User: What surface does this small helical binder cover on its target, an arginine repressor from Planctomycetota?

Target: MPGKTRRHSRIRELIASRRVHSQEELGALLASEGLHATQGTLSRDLRELGVLKGPEGYSLPGQTPVREQAPRELERAIRERLVSARQAGNLVILRTAPGHASALAVEVDRAQPEGAVGTVAGDDTVFVAAPSPAKAARLTRLLLSLSASN

Starting binder: SINDEMDRAARGMRRGRLRSPSPEAIQLVLEAIRGFIEDPEATEAKRRLFRRLFRRLERRLRRQERRQQ

A model of the two together, with the target as the first chain:
């Protein structure tokens, strides 16, 4: 009972924080933290938690996980293209390699992260417009958190 | 510094074609740039750079508004 509760809590965190596509992958992640479980046990855990499997991997019903608020495509685009992010007033200034700014801006516009009104993109620079400096500061931290690898 | 970062950003926006699907985003960017142009501590070179960017974005905004009525 206590071990099951710890395992379930960690499963929820892993699914919410990263893309997990299989039980084997989930088992390996748990094992790396000292939480060993058989594939049969993990299968029962996922059913008990109500975990859903879709094209983007596992997800939790009923509660919106953080990764659904920052769609997987934006996270990937940030990791692949973002060179730097800085706040300037109500703007978030994103830098990319030459020619990459438009592709990154598309993903920001599609994801519509909290505080993003929209973008303007040049060749290697994206301005993300926010309605206030406070919103821009939070958005800067959000986008930088997506560039941090798990 | 933030001033140095904005100078680099304005230079990066000078080249290539601008992309913006949202008139609201352009308006907010124009407001921010105006603040940089009107800063009494800004050099004339910096003001010239931001005025050029401002005019590019203003033209883009007018084009988008005409298409949307």
């Amino acid at each position: 009972m206590p071990g099951k509760t710890r395992r379930h809590s960690r499963i929820r965190e892993l699914i919410a924080s990263r893309r997990v596509h299989s039980q084997e992958e989930l088992g390996a992640l748990l094992a790396s933290e000292g939480l060993h479980a058989t594939q049969g046990t993990l299968s029962r855990d996922l059913r008990e938690l109500g975990v859903l499997k879709g094209p983007e991997g596992y997800s939790l019903p009923g509660q919106t996980p953080v990764r659904e608020q920052a769609p997987r495509e934006l996270e990937r685009a940030i990791r692949e293209r973002l060179v730097s992010a800085r706040q300037a007033g109500n703007l978030v200034i994103l830098r990319t390699a030459p020619g990459h700014a438009s592709a990154l801006a598309v993903e920001v516009d599609r994801a519509q992260p909290e505080g993003a009104v929209g973008t303007v993109a040049g060749d290697d620079t994206v301005f993300v417009a926010a309605p206030s400096p406070a919103k821009a500061a939070r958005l800067t931290r959000l986008l930088l958190s997506l560039s941090a690898s798990n | 510094s933030i001033n140095d970062e904005m100078d680099r950003a304005a230079r990066g926006m000078r080249r290539g074609r601008l992309r913006s699907p949202s008139p609201e985003a352009i308006q907010l960017v124009l407001e921010a740039i105006r603040g940089f142009i009107e800063d009494p501590e800004a050099t004339e070179a910096k003001r010239r750079l931001f005025r050029r960017l401002f005019r590019r974005l203003e033209r883009r905004l007018r084009r988008q508004e005409r298409r949307q009525q």

Expert: It covers a largely hydrophobic face of the target's strands, including L91, I93, V120 and F127, bordered by loops and a helix. Residues mentioned with numbers above 69 are the target's; the rest are the binder's. All structures and binding outcomes here are predictions from a modeled interface, not measurements.

User: What does V to I at position 29 do?

Expert: The replacement is computed to be unfavorable, so the start remains the incumbent, the best design so far. In helix 2, V29 rests on target V120 and F127. Isoleucine also reaches L91 and A129, but may crowd the site.

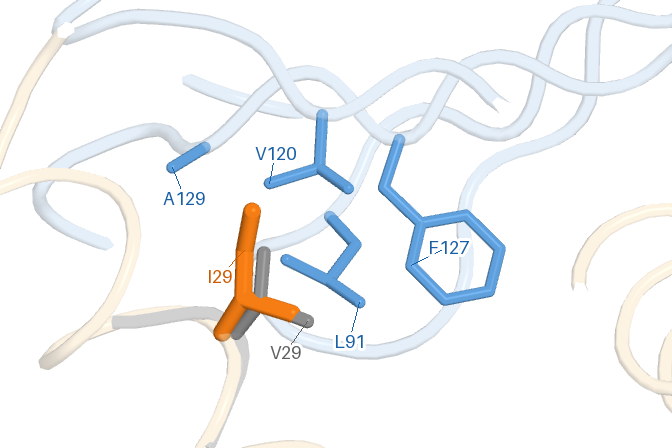
V to I at position 29 beside L91, V120, F127 and A129, with the old side chain gray, the new orange and target residues blue. These views use one predicted model apiece and draw its polar contacts as dashes; the discussion ignores those that don't recur across predictions.

User: And L to I at position 18, with I to L at position 26?

Expert: Predicted affinity increases greatly, and this becomes the incumbent. Loop residue 18 still only grazes the target, while L26 in helix 2 settles against V120, which isoleucine merely brushed. Binder R15 gains a backbone hydrogen bond with target D123, though S20 loses its bond to T119. Better hydrophobic fit may help, but neither replacement is isolated.

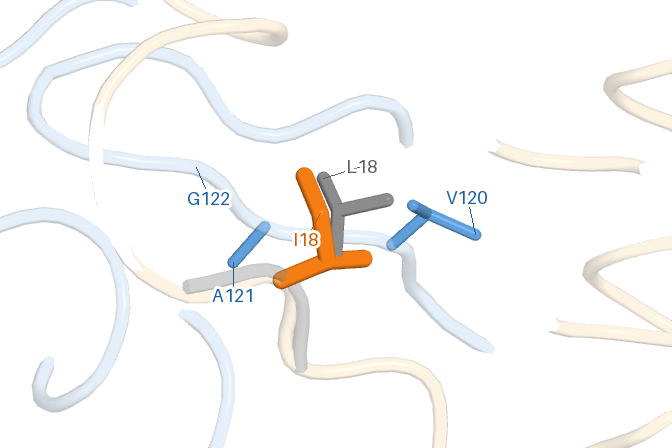
L to I at position 18, near target V120, A121 and G122.

User: What about M to Q at position 6 and F to Y at position 36?

Expert: This step is expected to reduce affinity and is dropped. M6 in helix 1 lies against target A88 and I93, which glutamine hardly reaches. Y36 trades packing on A88 and L91 for a hydrogen bond to A88's backbone, perhaps poor compensation for lost nonpolar contact.

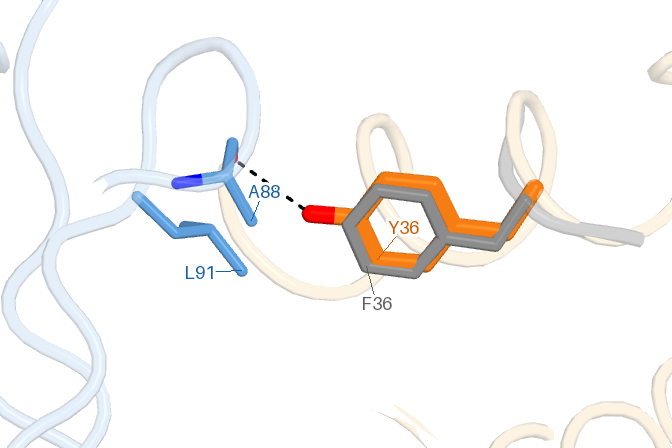
F to Y at position 36, with target A88 and L91.

User: Suppose we combine A to N at position 9, M to Y at 13, R to M at 17 and L to E at 53?

Expert: Predicted affinity decreases sharply, and the incumbent stays. No reliable binding arrangement emerges. In the incumbent, M13 nestles among target V120, A121 and T125 to F127, and L53 covers F127. A rigid ring or a charge could disrupt this patch, but the cause is unresolved.

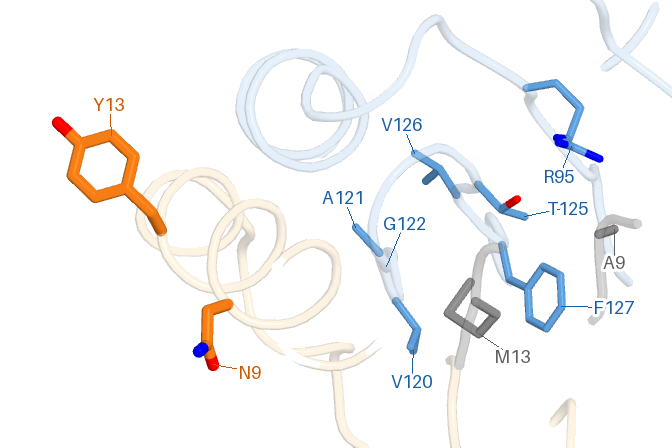
M to Y at position 13 and A to N at 9, overlaid on the earlier pose near target R95, V120 and F127.

User: How about M to E at position 6 and L to I at position 53?

Expert: The pair is computed to be strongly unfavorable and is discarded. Position 6 loses target A88 and I93, and position 53, in helix 3, loses F127. Glutamate probably suits nonpolar neighbors poorly, while isoleucine's different branching may keep it from the ring.

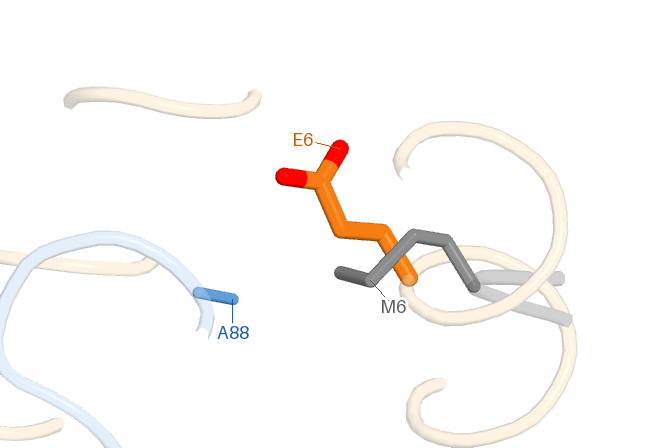
M to E at position 6 near target A88, with the old binder overlaid on the new pose.

User: What follows from R to K at position 15, A to H at 25, L to K at 26 and A to I at 32?

Expert: A large decrease in affinity is predicted, so none is kept. The binder shifts: position 26 leaves target V120, and the salt bridges from R15 to D124 and R19 to D109 disappear. H25 bonds to V117's backbone and I32 reaches A129, apparently without making up the loss.

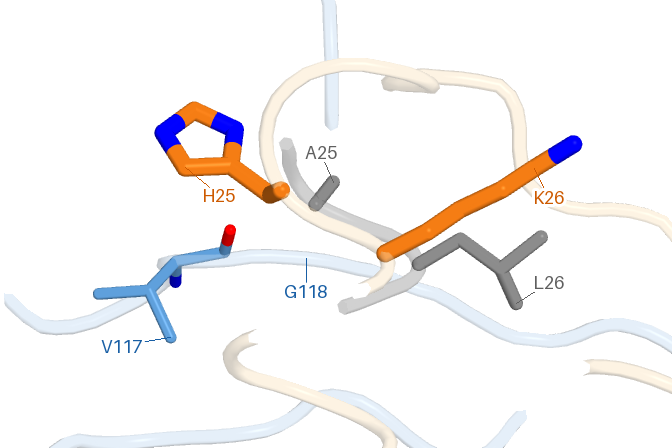
A to H at position 25 and L to K at 26 near target V117 and G118, with the old binder overlaid on the new pose.

User: And I to D at position 2, A to W at 9, M to Y at 13 and L to G at 28?

Expert: These are expected to reduce affinity greatly and are dropped. The binder has no dependable placement. Large rings at 9 and 13 may crowd the strands, while glycine removes the side chain covering target V117 and A129.

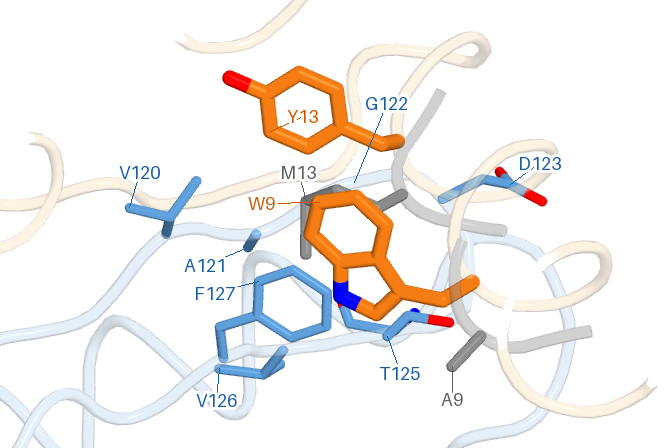
M to Y at position 13 and A to W at 9, overlaid on the earlier pose near target V120, T125 and F127.

User: Take I to F at position 2, I to A at 18, A to V at 32 and I to F at 33.

Expert: Predicted affinity decreases steeply, leaving the incumbent in place. The modeled complex is too uncertain to assign new contacts. A32 sits against target L91 and I33 skims F127, so extra bulk might lift helix 2 away.

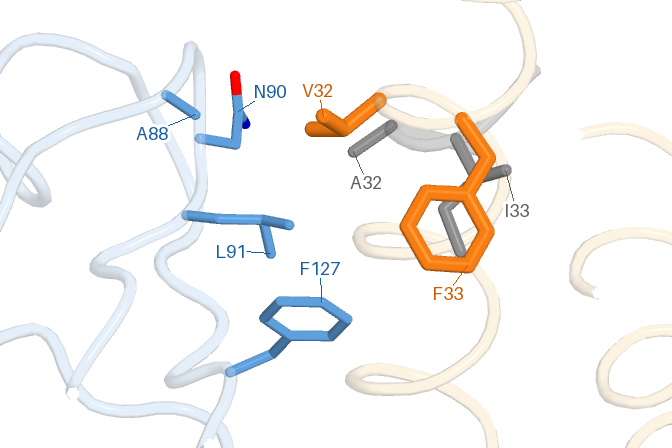
A to V at position 32 and I to F at 33, with target A88, N90, L91 and F127.

User: What does F to Y at position 54 do?

Expert: It is computed to be about neutral and is not adopted. Neither ring in helix 3 keeps contact with the target.

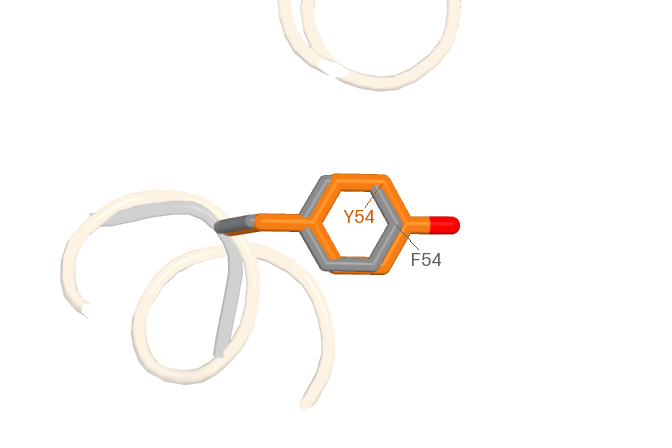
F to Y at position 54, with no target residue close enough to show.

User: And R to V at position 19?

Expert: Affinity is predicted to decrease, so arginine stays. From the loop, R19 lies along target S102 and V106, pairs with D109 and hydrogen-bonds to T119. Valine keeps only the backbone bond to A121, suggesting that length and charge are useful here.

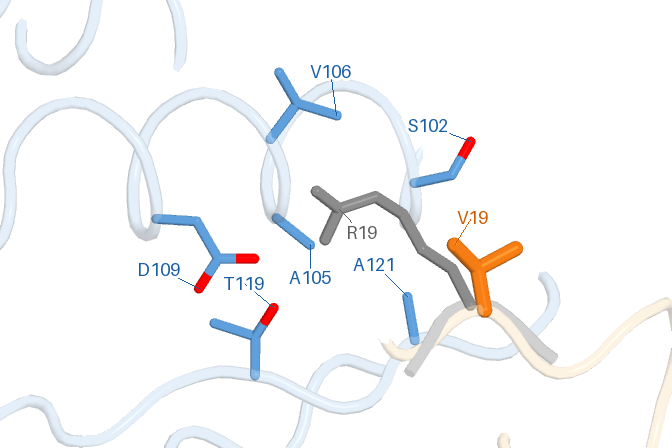
R to V at position 19, with target S102, V106, D109, T119 and A121.

User: What of L to M at position 26 and I to V at position 33?

Expert: Predicted affinity is essentially unchanged, as is the incumbent. Methionine covers target V120 as leucine does, and valine gives up only a marginal touch on F127.

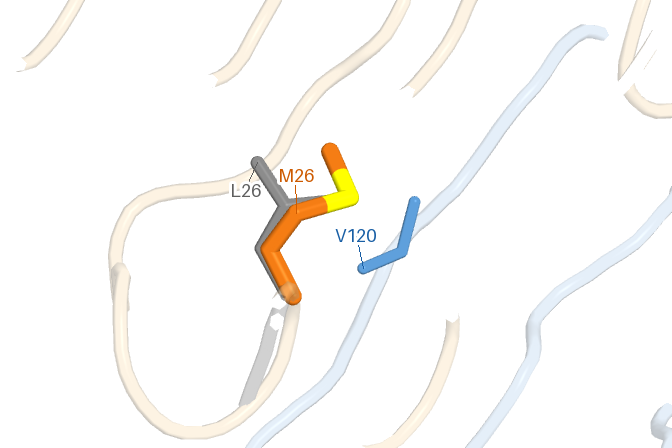
L to M at position 26, beside target V120.

User: How does R to L at position 14 fare?

Expert: It is expected to enhance affinity and becomes the incumbent. Neither side chain in helix 1 steadily touches the target, so contacts do not explain the gain.

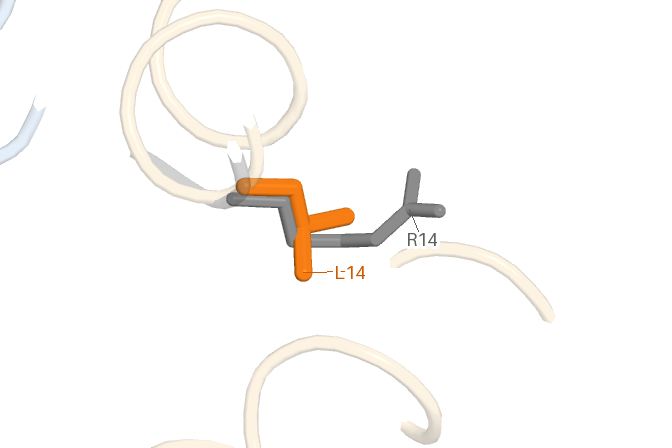
R to L at position 14, with the old binder overlaid on the new pose and no target residue nearby.

User: Consider I to A at position 2, R to Y at 17, V to F at 29 and R to E at 67.

Expert: This step is computed to be highly unfavorable and is set aside. Position 2 loses its packing on target R86 and A88. F29 spreads beyond V120 and F127 to L91, G118 and neighbors, while binder S20 loses V120. Crowding at 29 is plausible again, though not isolated.

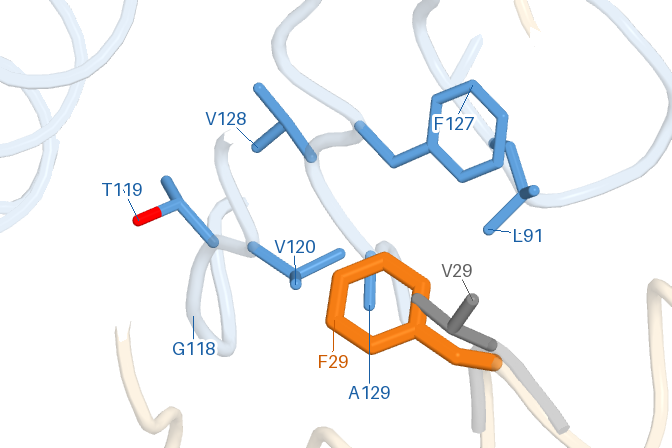
V to F at position 29, with target L91, G118, V120, F127 and A129.

User: And G to L at position 12 with L to F at position 28?

Expert: Predicted affinity decreases greatly, and both are dropped. L12 meets target R95, but the backbone bonds from positions 12 and 15 to D123 vanish. F28 keeps V117 while exchanging A129 for A130 and P131. Either larger side chain may disturb the fit.

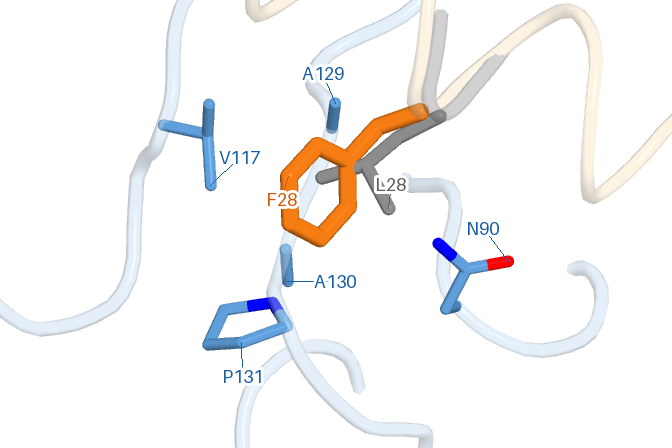
L to F at position 28, with target V117, A129, A130 and P131.

User: What about K to R at position 46?

Expert: No real change in affinity is expected, so lysine stays. Neither residue in helix 3 engages the target, although binder E5 gains a salt bridge to R86.

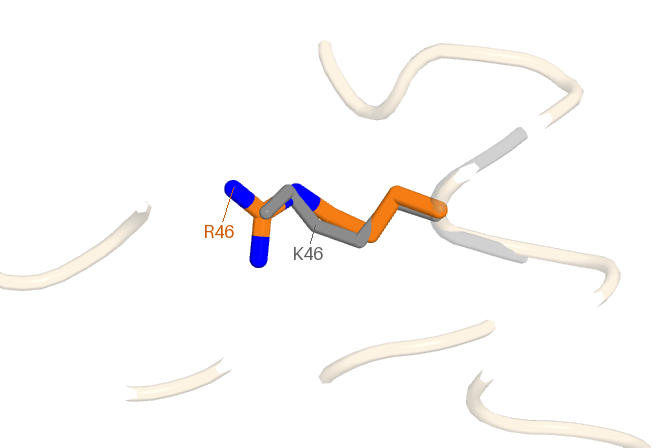
K to R at position 46, with no target residue within view.

User: What happens with N to F at position 3, P to I at 23, V to T at 29 and E to G at 31?

Expert: The combination is computed to be favorable and becomes the incumbent. Of the four, only position 29 steadily touches the target: threonine, about valine's size, keeps F127 and exchanges V120 for L91. Binder M6 moves from I93 to F127, and S20 bonds to T119's backbone. No single replacement can take the credit.

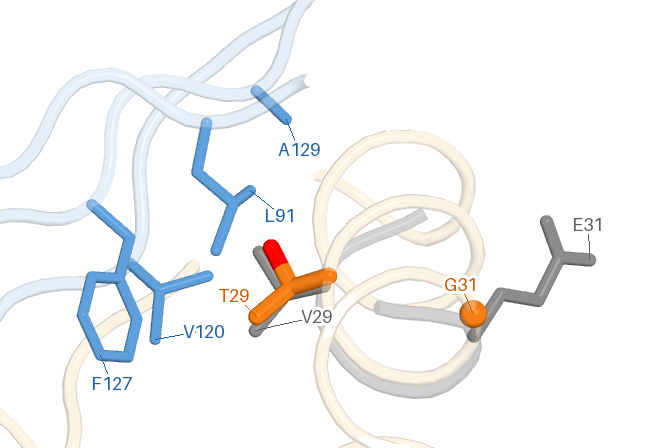
V to T at position 29 and E to G at 31, with target L91, V120, F127 and A129.

User: And R to H at position 8?

Expert: Predicted affinity holds roughly level, and the incumbent stays. In helix 1, R8 sits near the like charge of target R95. Histidine packs against and hydrogen-bonds to R95 instead, without evident benefit.

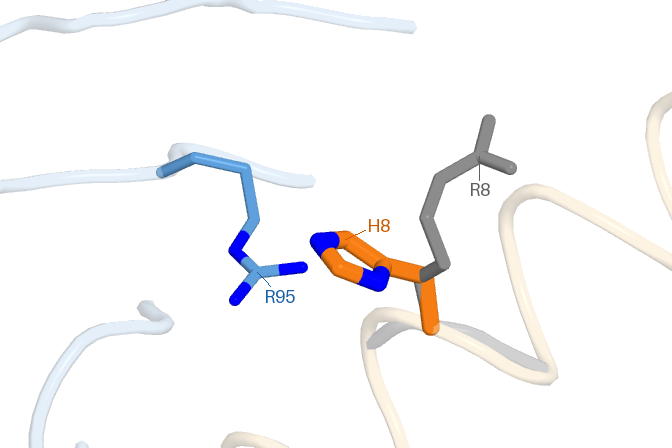
R to H at position 8, beside target R95.

User: Which design is best overall?

Expert: The incumbent, with F3, L14, I18, I23, L26, T29 and G31, is predicted to bind far better than the start: SIFDEMDRAARGMLRGRIRSPSIEALQLTLGAIRGFIEDPEATEAKRRLFRRLFRRLERRLRRQERRQQ

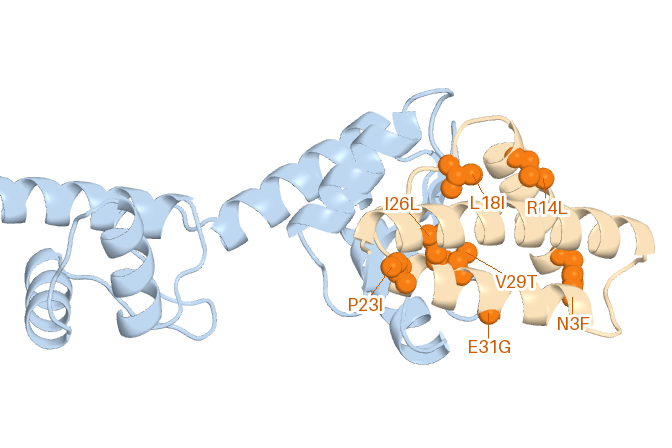
The final complex, with the target pale blue, the binder pale orange and changed side chains as orange spheres.

User: What does this target want from a binder?

Expert: The predictions favor close-fitting nonpolar coverage of target V120 and F127, supplied by binder M6, M13, L53, L57 and leucine or methionine at 26. Around these, L28 covers V117 and A129, and F36 covers A88. The best design keeps side chains small at 9, 12, 25 and 32, with compact threonine at 29. At the edge, arginine is favored over valine at 19, and E5 and R15 pair with target R86 and D124.

The predictions discourage extra bulk at 29 and, less certainly because those replacements come in groups, polar or charged residues at 6, 26 and 53, isoleucine at 53, and rings at 13 and 28.